The target was a HIT domain-containing protein from the Terrabacteria group.

Target sequence: MFSSQPFDMDAYEKRSKGPCFICEMLAGNPDYHHHLIYEDQTTVAFLNTYPTVYGYVLVAPREHREQATGDFTLEDYLVLQRLIYQISEALRQVLPTERVYILTLGSQQANRHVHWHIVPLPPGVPYEQQQTAVLDISRGMLSIADEEMAVLAQTIRQAMDPHAAPHSGGMLG

Starting nanobody, numbered sequentially along its chain: QLQLVESGGGLVQAGGSMRLSCAASRNTENEFVGWHRQAPGKQRELVAKILGTLIVYADSVKGRFTISRDNTKNTVYLQMNSLKVEDTAVYYCAAEDPLTREDYWGQGTQVTVSS

Modelled complex:
């Protein structure tokens, strides 16, 4: 039903020496295609193509920035954090989630474009394994069909729309 | 270990409806639970699966089949409407842990759609 595969470290390393994967995705390069969940003039959210768990989302500024706070005004940072909150709540509505891990980890080369990992830990993972289940891609990654990724992205997006704005009178108020 | 028991199969005329049930021996709300089918001489294929509010259907059944879950009974249902002869198959309930990727299968129930 659900399939998995070993992580191909050699292929990953080759891509990491190439151009910025987020900029290439946004430019429409088919080799960097991702399923988008949300985008506006300044921010983007999309599904990770190397997911360790189901529903692994990346959030980034559209503009190439490299430092988590150093390349942001306070206002720009808070706009991005608002999207991270909205994504996290949508994930909790769509998937069984014990907790959401939210992190950004400075990177090199093609990963220099700053991005946040929004990762919904499923219930039932033994306590001592919870962080490694999320963070350690050497344990393998999920192999998810492209059509299923599209359905997942659409489902998350729909969970955001009904509750995105407080003045809309959504169920969350 | 997890045990899955299908029920509700049988014979139905084309255009008819049928509901399959999959009873699990324990709570499966945190696992993908769904239905696969295998027609004679063909490979087993996904029909529908559910995890949380995420639902995935095969293209061949979209709009005709509906999957749902009752966690108080540890049961997943497949409502099959507008049945076609090509829906004839053995239907298997399956569950899969989204992290460990372990899967569990029922013994299957025959669905036969007559013209």
């Amino acid at each position: 039903m659900f399939s998995s595969q070993p992580f191909d470290m050699d292929a990953y390393e080759k891509r990491s020496k190439g151009p910025c994967f987020i900029c290439e995705m946004l430019a429409g390069n088919p080799d960097y295609h991702h399923h988008l969940i949300y985008e506006d003039q300044t921010t983007v959210a999309f599904l990770n193509t190397y997911p360790t768990v189901y529903g692994y989302v990346l959030v980034a500024p559209r503009e190439h920035r490299e430092q988590a706070t150093g390349d942001f005004t306070l206002e720009d940072y808070l706009v991005l954090q608002r999207l991270i909150y909205q994504i996290s709540e949508a994930l909790r509505q769509v998937l069984p989630t014990e907790r959401v891990y939210i992190l950004t980890l400075g990177s090199q080369q093609a990963n220099r474009h700053v991005h946040w990992h929004i990762v919904p830990l499923p219930p039932g993972v033994p306590y001592e394994q919870q962080q490694t289940a999320v963070l350690d891609i050497s344990r393998g990654m999920l192999s998810i069909a492209d059509e299923e990724m599209a359905v997942l992205a659409q489902t998350i997006r729909q969970a955001m729309d009904p509750h995105a704005a407080p003045h809309s009178g959504g169920m969350l108020g | 270990q997890l045990q899955l028991v299908e029920s509700g199969g049988g014979l139905v005329q084309a255009g008819g409806s049928m509901r399959l049930s999959c009873a699990a021996s324990r709570n499966t709300e945190n696992e993908f639970v769904g239905w696969h089918r295998q027609a004679p001489g063909k490979q087993r294929e996904l029909v529908a699966k559910i995890l949380g509010t995420l639902i995935v259907y095969a293209d061949s059944v979209k709009g005709r089949f509906t999957i749902s879950r009752d966690n108080t009974k540890n049961t997943v249902y497949l409502q099959m409407n507008s049945l076609k002869v090509e829906d004839t198959a053995v239907y298997y309930c399956a569950a899969e842990d989204p992290l460990t990727r372990e899967d569990y299968w029922g013994q299957g129930t025959q669905v036969t759609v007559s013209s």

Nothing here was measured experimentally; the structures and binding effects are all computational predictions.

The first variant combined E29P in the binder's CDR1 with E96D in CDR3. Glu29 had only grazed the target's Pro96, while Glu96 lay against target Phe2 and hydrogen-bonded to its backbone. The pair came out about level in the prediction, so the starting design remained the incumbent. Pro29 was just as peripheral, and the shorter Asp96 kept the hydrogen bond while also touching target Met1. The interactions that mattered were probably preserved.

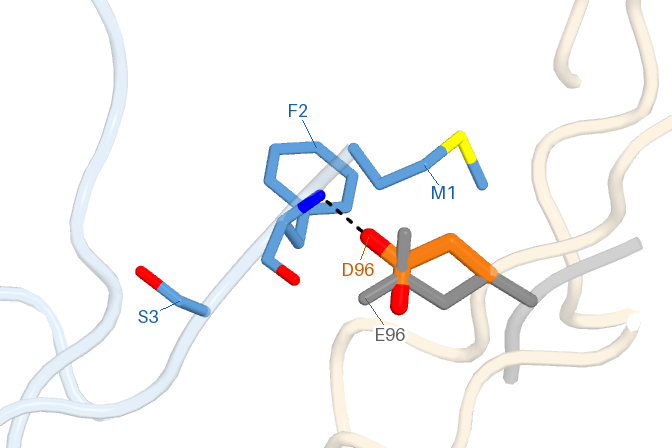
E96D beside target Met1, Phe2 and Ser3, with the old side chain in gray, the new one in orange and target residues in blue. Each close-up shows one of several predicted models, with close polar atoms joined by dashes; the discussion ignores those that don't recur across predictions.

Next came T53L in CDR2, where Thr53 had hydrogen-bonded to the backbone of target Val94 through both its own backbone and its side chain. The result was a large predicted gain, and this variant became the incumbent. Leu53 kept the bond between backbones and settled against target Gln93 and Val94. Covering this helical patch with a nonpolar side chain was apparently worth more than the threonine's hydroxyl bond.

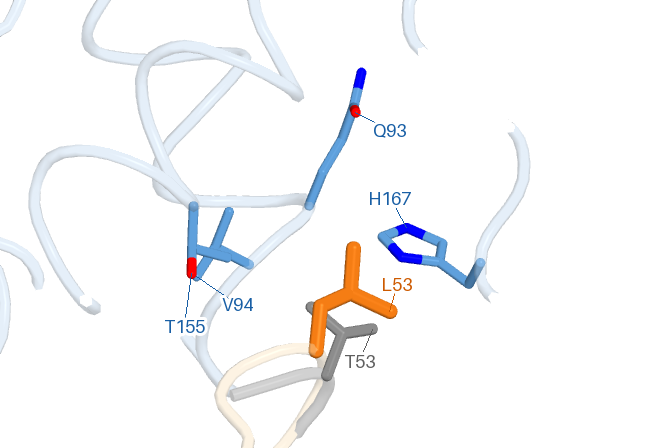
T53L with target Gln93, Val94, Thr155 and His167.

E96Q and R101V removed two charges from CDR3, where Glu96 had been touching target Phe2 and Arg101 target Leu142. The calculation favored the pair, and both edits were carried forward. Gln96 contacted target Met1 and Phe2 and hydrogen-bonded to the Phe2 backbone, Val101 lay along Phe2, Ser3 and Ser4, and the binder's Asp103 now reached Met1. Neutral side chains may suit this partly greasy N-terminal stretch, though neither edit could be credited separately.

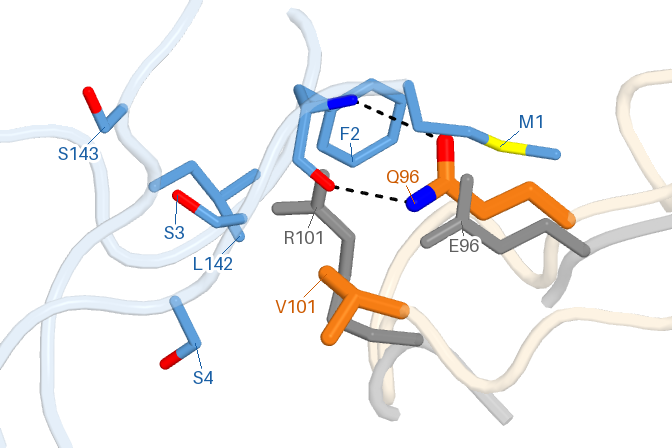
R101V and E96Q with target Met1 through Ser4, Leu142 and Ser143.

F32V and L54F took an aromatic ring out of CDR1 and put one into CDR2. Phe32 had rested on the target's Phe2 and Tyr54, and Leu54 on its Tyr54, Val151, Leu152 and Thr155. This variant underperformed the incumbent in silico. Val32 kept the same partners, while Phe54 exchanged Thr155 for target Glu148. Valine may have covered the aromatic surface less fully, or phenylalanine may have fitted the leucine's site less well.

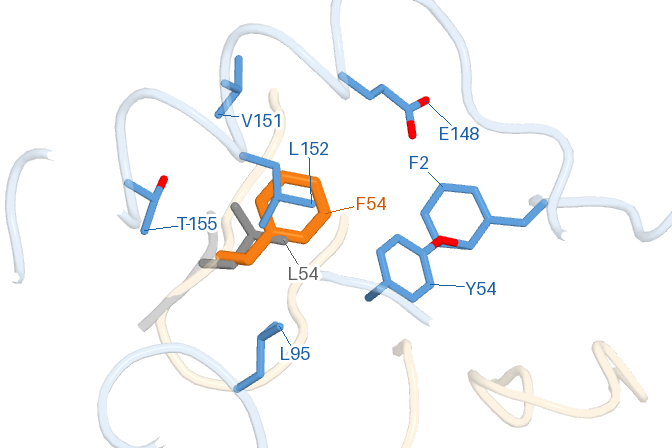
L54F among target Phe2, Tyr54, Leu95, Glu148, Val151, Leu152 and Thr155.

V56Y enlarged a CDR2 residue that had leaned on target Glu148. The edit was computed to be unfavorable and was dropped. Tyr56 reached more of the target, touching Glu147, Glu148 and Val151, so the contacts alone did not explain the loss. One possibility is that the ring screened the acidic side chains from water without offering a hydrogen bond in return.

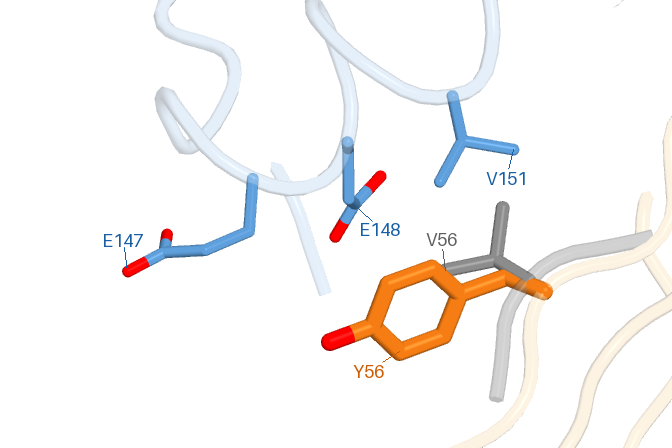
V56Y next to target Glu147, Glu148 and Val151.

A95L and D103N altered two CDR3 residues near target Met1, which Ala95 had brushed and Asp103 had contacted more fully. The variant came out far behind in the prediction. Neither new residue held a steady contact with the target. The binder's His36 and Gln96 also lost Met1, and its Phe32 lost Phe2, suggesting that one or both edits had unsettled the whole surface holding the target's N terminus.

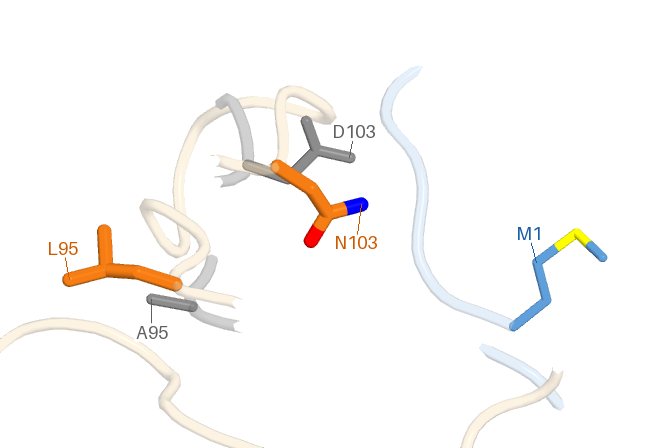
D103N and A95L with target Met1.

Another CDR3 variant paired L99W with D103E. Leu99 had touched the target's Pro122 and Ala133, and Asp103 its Met1. The pair outperformed the incumbent in silico and replaced it. Trp99 spread across target Val53, Pro122, Val125, Gln129, Val134 and Arg139, hydrogen-bonding to Gln129 and, through backbone, to Arg139. Glu103 stayed on Met1. An indole offers both a broad nonpolar face and a hydrogen-bond donor, which plausibly suited this mixed surface, although Glu103 may also have contributed.

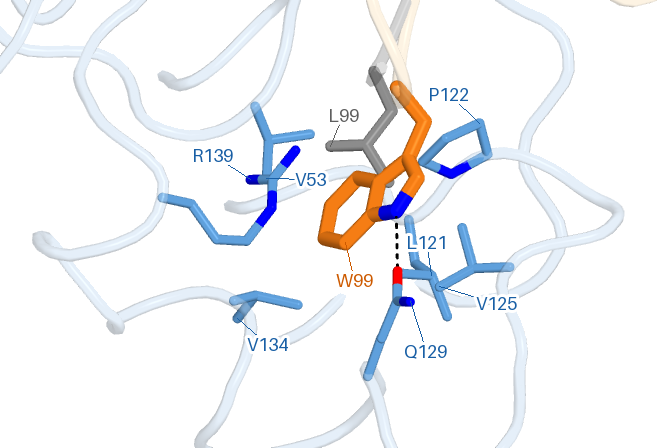
L99W among target Val53, Leu121, Pro122, Val125, Gln129, Val134 and Arg139.

Q96R placed a positive charge where Gln96 had touched target Met1 and Phe2 and bonded to the Phe2 backbone. It was disfavored by the calculation, so glutamine stayed. Arg96 preserved the interactions with Phe2, but both it and the binder's Glu103 were now off Met1. The long, cationic side chain may have been hard to accommodate beside the target's amino terminus.

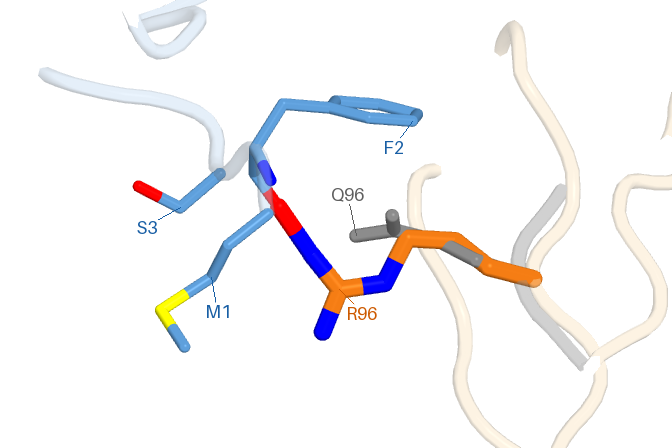
Q96R beside target Met1, Phe2 and Ser3.

E29K and E31D reversed one CDR1 charge and shortened a nearby acidic side chain. Glu29 had made only glancing contact with target Pro96, and Glu31 had no consistent partner. The prediction was essentially unchanged, and the incumbent stood. Lys29 and Asp31 remained just as detached, which probably explained why even a charge reversal mattered so little.

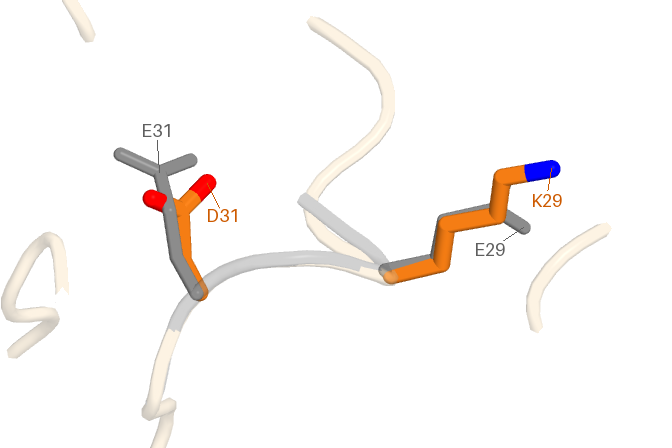
E29K and E31D, with no target residue close enough to be drawn.

W99L and E103L put leucine at two CDR3 positions. Trp99 had covered the target patch around Pro122, Gln129 and Arg139, while Glu103 sat against target Met1. A large predicted loss followed. Leu99 held only Pro122 and made neither hydrogen bond, while Leu103 still touched Met1 but the binder's Gln96 no longer did. Uncovering the tryptophan's patch was a likely cost, though the loss of the acid at 103 could have added to it.

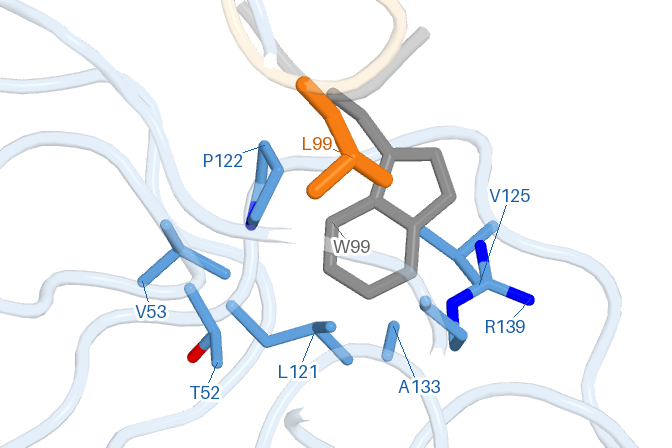
W99L with target Thr52, Val53, Leu121, Pro122, Val125, Ala133 and Arg139.

Q96E and W99F changed the glutamine lying on target Met1 and Phe2 and the tryptophan bonded to target Gln129 and Arg139. This combination came out behind the incumbent in the prediction. Glu96 reproduced the glutamine's contacts. Phe99 kept much of the packing and the backbone bond to Arg139, but its ring had no donor for Gln129. That missing bond, the restored charge at 96, or both could have been responsible.

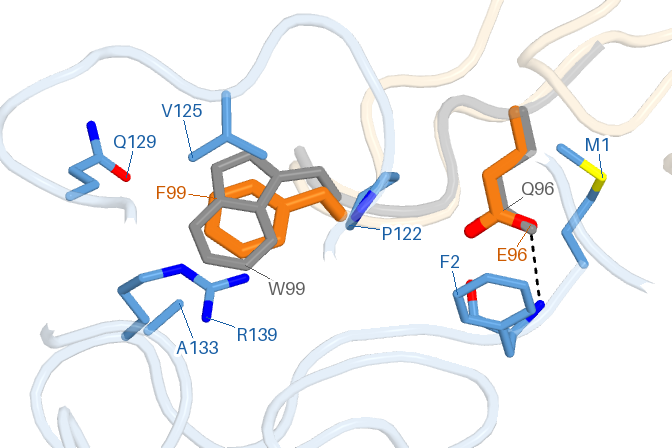
W99F and Q96E with target Met1, Phe2, Pro122, Val125, Gln129, Ala133 and Arg139.

L53T returned threonine to CDR2, alongside D97L in CDR3. Leu53 had covered the target's Gln93 and Val94, whereas Asp97 only skimmed its Phe2. The calculation strongly disfavored the pair. Thr53 retained the backbone bond to Val94 but lost the packing, and although Leu97 remained marginal, nearby Trp99 lost both its hydrogen bonds to the target. The earlier single edit at 53 pointed to the missing leucine as one cause, and a disturbed CDR3 loop may have been another.

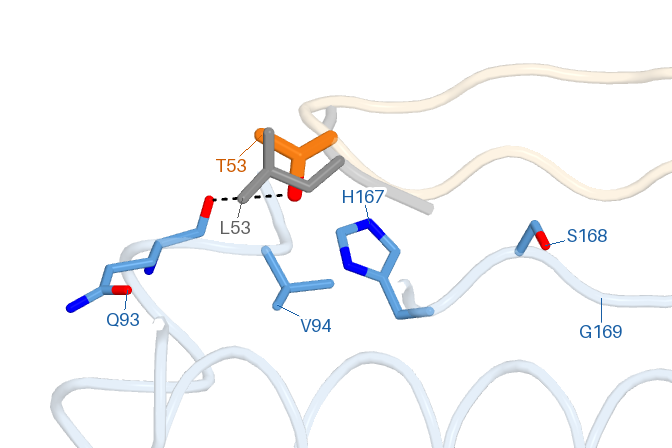
L53T with target Gln93, Val94, His167, Ser168 and Gly169.

Q96N and W99D introduced shorter polar side chains where Gln96 had met the target's Met1 and Phe2 and Trp99 its patch around Pro122 and Val125. The variant underperformed by a wide margin in silico, and the binder shifted its pose. Asn96 had no lasting target contact, while Asp99 hydrogen-bonded to the backbones of target Ser3 and Tyr54. The binder's Phe32 also lost Phe2, and its His36 lost Met1. The new polar bonds seemingly could not replace so much nonpolar contact.

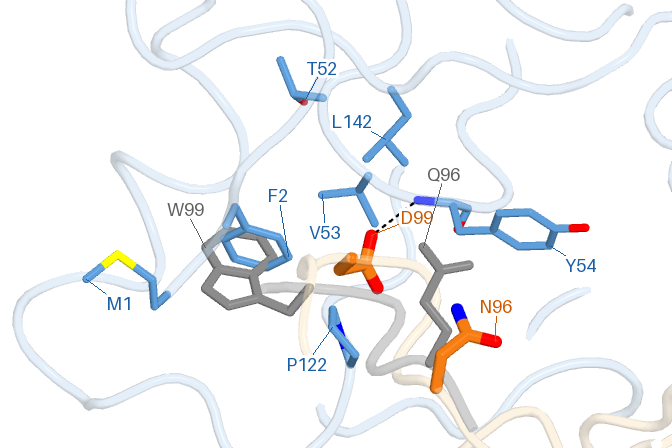
W99D and Q96N with target Met1, Phe2, Thr52, Val53, Tyr54, Pro122 and Leu142.

L54P changed the CDR2 leucine nestled among target Tyr54, Leu95, Val151 and Leu152. It was computed to be highly unfavorable. Pro54 touched target Val94 and Thr155 instead, and the binder's Leu51 came away from Leu95. Proline probably could not reach into the hydrophobic cluster, and its constrained backbone may also have distorted the loop.

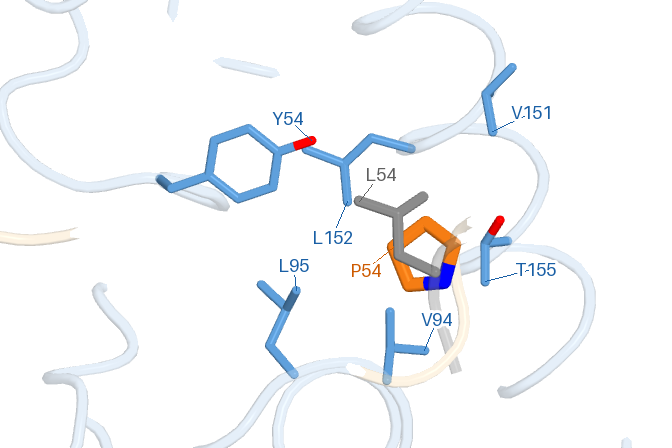
L54P among target Tyr54, Val94, Leu95, Val151, Leu152 and Thr155.

W99Y exchanged one polar aromatic for another at the position spanning target Val53, Pro122, Val125, Gln129, Val134 and Arg139. The two designs were roughly tied in the calculation, and the incumbent kept its tryptophan. Tyr99 lay against target Pro122, Val125, Ala133 and Arg139, hydrogen-bonded to Gln129 and Arg139, and preserved the backbone bond to Arg139. Either ring seemed able to supply a flat surface together with a hydrogen-bonding group.

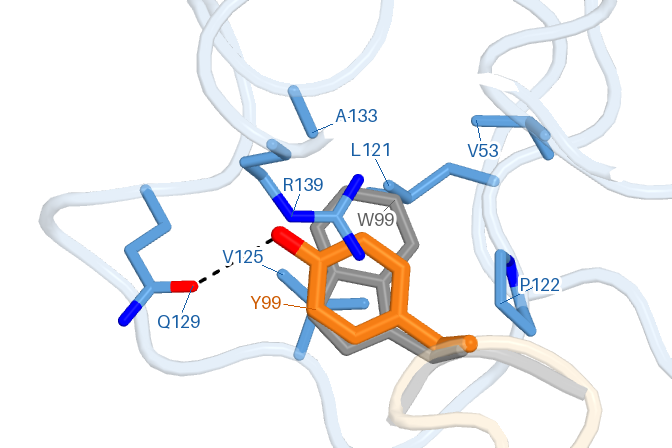
W99Y among target Val53, Leu121, Pro122, Val125, Gln129, Ala133 and Arg139.

The best design overall carried T53L, E96Q, L99W, R101V and D103E, and it came out far ahead of the start in the prediction, with a confidently modelled interface.

Final sequence: QLQLVESGGGLVQAGGSMRLSCAASRNTENEFVGWHRQAPGKQRELVAKILGLLIVYADSVKGRFTISRDNTKNTVYLQMNSLKVEDTAVYYCAAQDPWTVEEYWGQGTQVTVSS

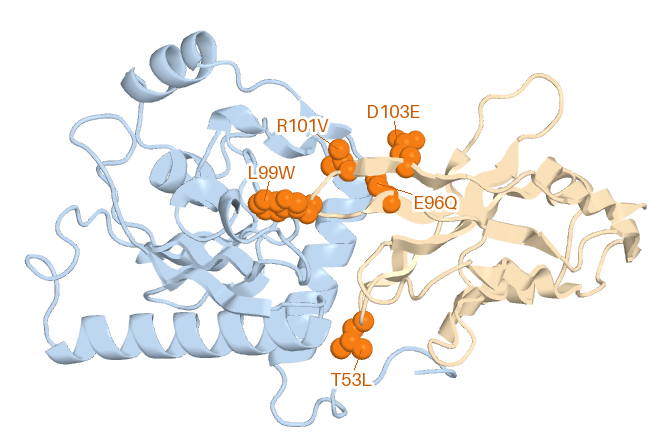
The final complex, with the target in pale blue, the binder in pale orange and the side chains that differ from the start as orange spheres.

Against this target, the predictions favored a binder that covered three patches. On the surface formed by the target's Tyr54, Gln93 to Pro96, Val151 and Leu152, they favored leucines at binder positions 53 and 54, with the clearest single-edit gain at 53. The binder's Leu51 and a salt bridge from its Lys49 to target Glu148 completed this region, though neither was varied. On the target patch around Pro122, Gln129 and Arg139, they favored a large aromatic able to hydrogen-bond at binder position 99, with tryptophan and tyrosine doing about equally well. At the target's Met1 and Phe2, the preferred binder combination was neutral, polar Gln96, small, nonpolar Val101 and acidic Glu103, supported by the rings of Phe32, His36 and Trp105.

Single edits argued against threonine at binder position 53, proline at 54, tyrosine at 56 and arginine at 96. Paired edits cast less certain doubt on valine at 32, phenylalanine at 54, leucine at 95 or 97, and a nonaromatic residue at 99, while positions 29 and 31 tolerated what was tried. Touching more of the target did not by itself improve predicted binding. The calculation tended to favor side chains that covered nonpolar surface while leaving their neighbors' contacts largely intact.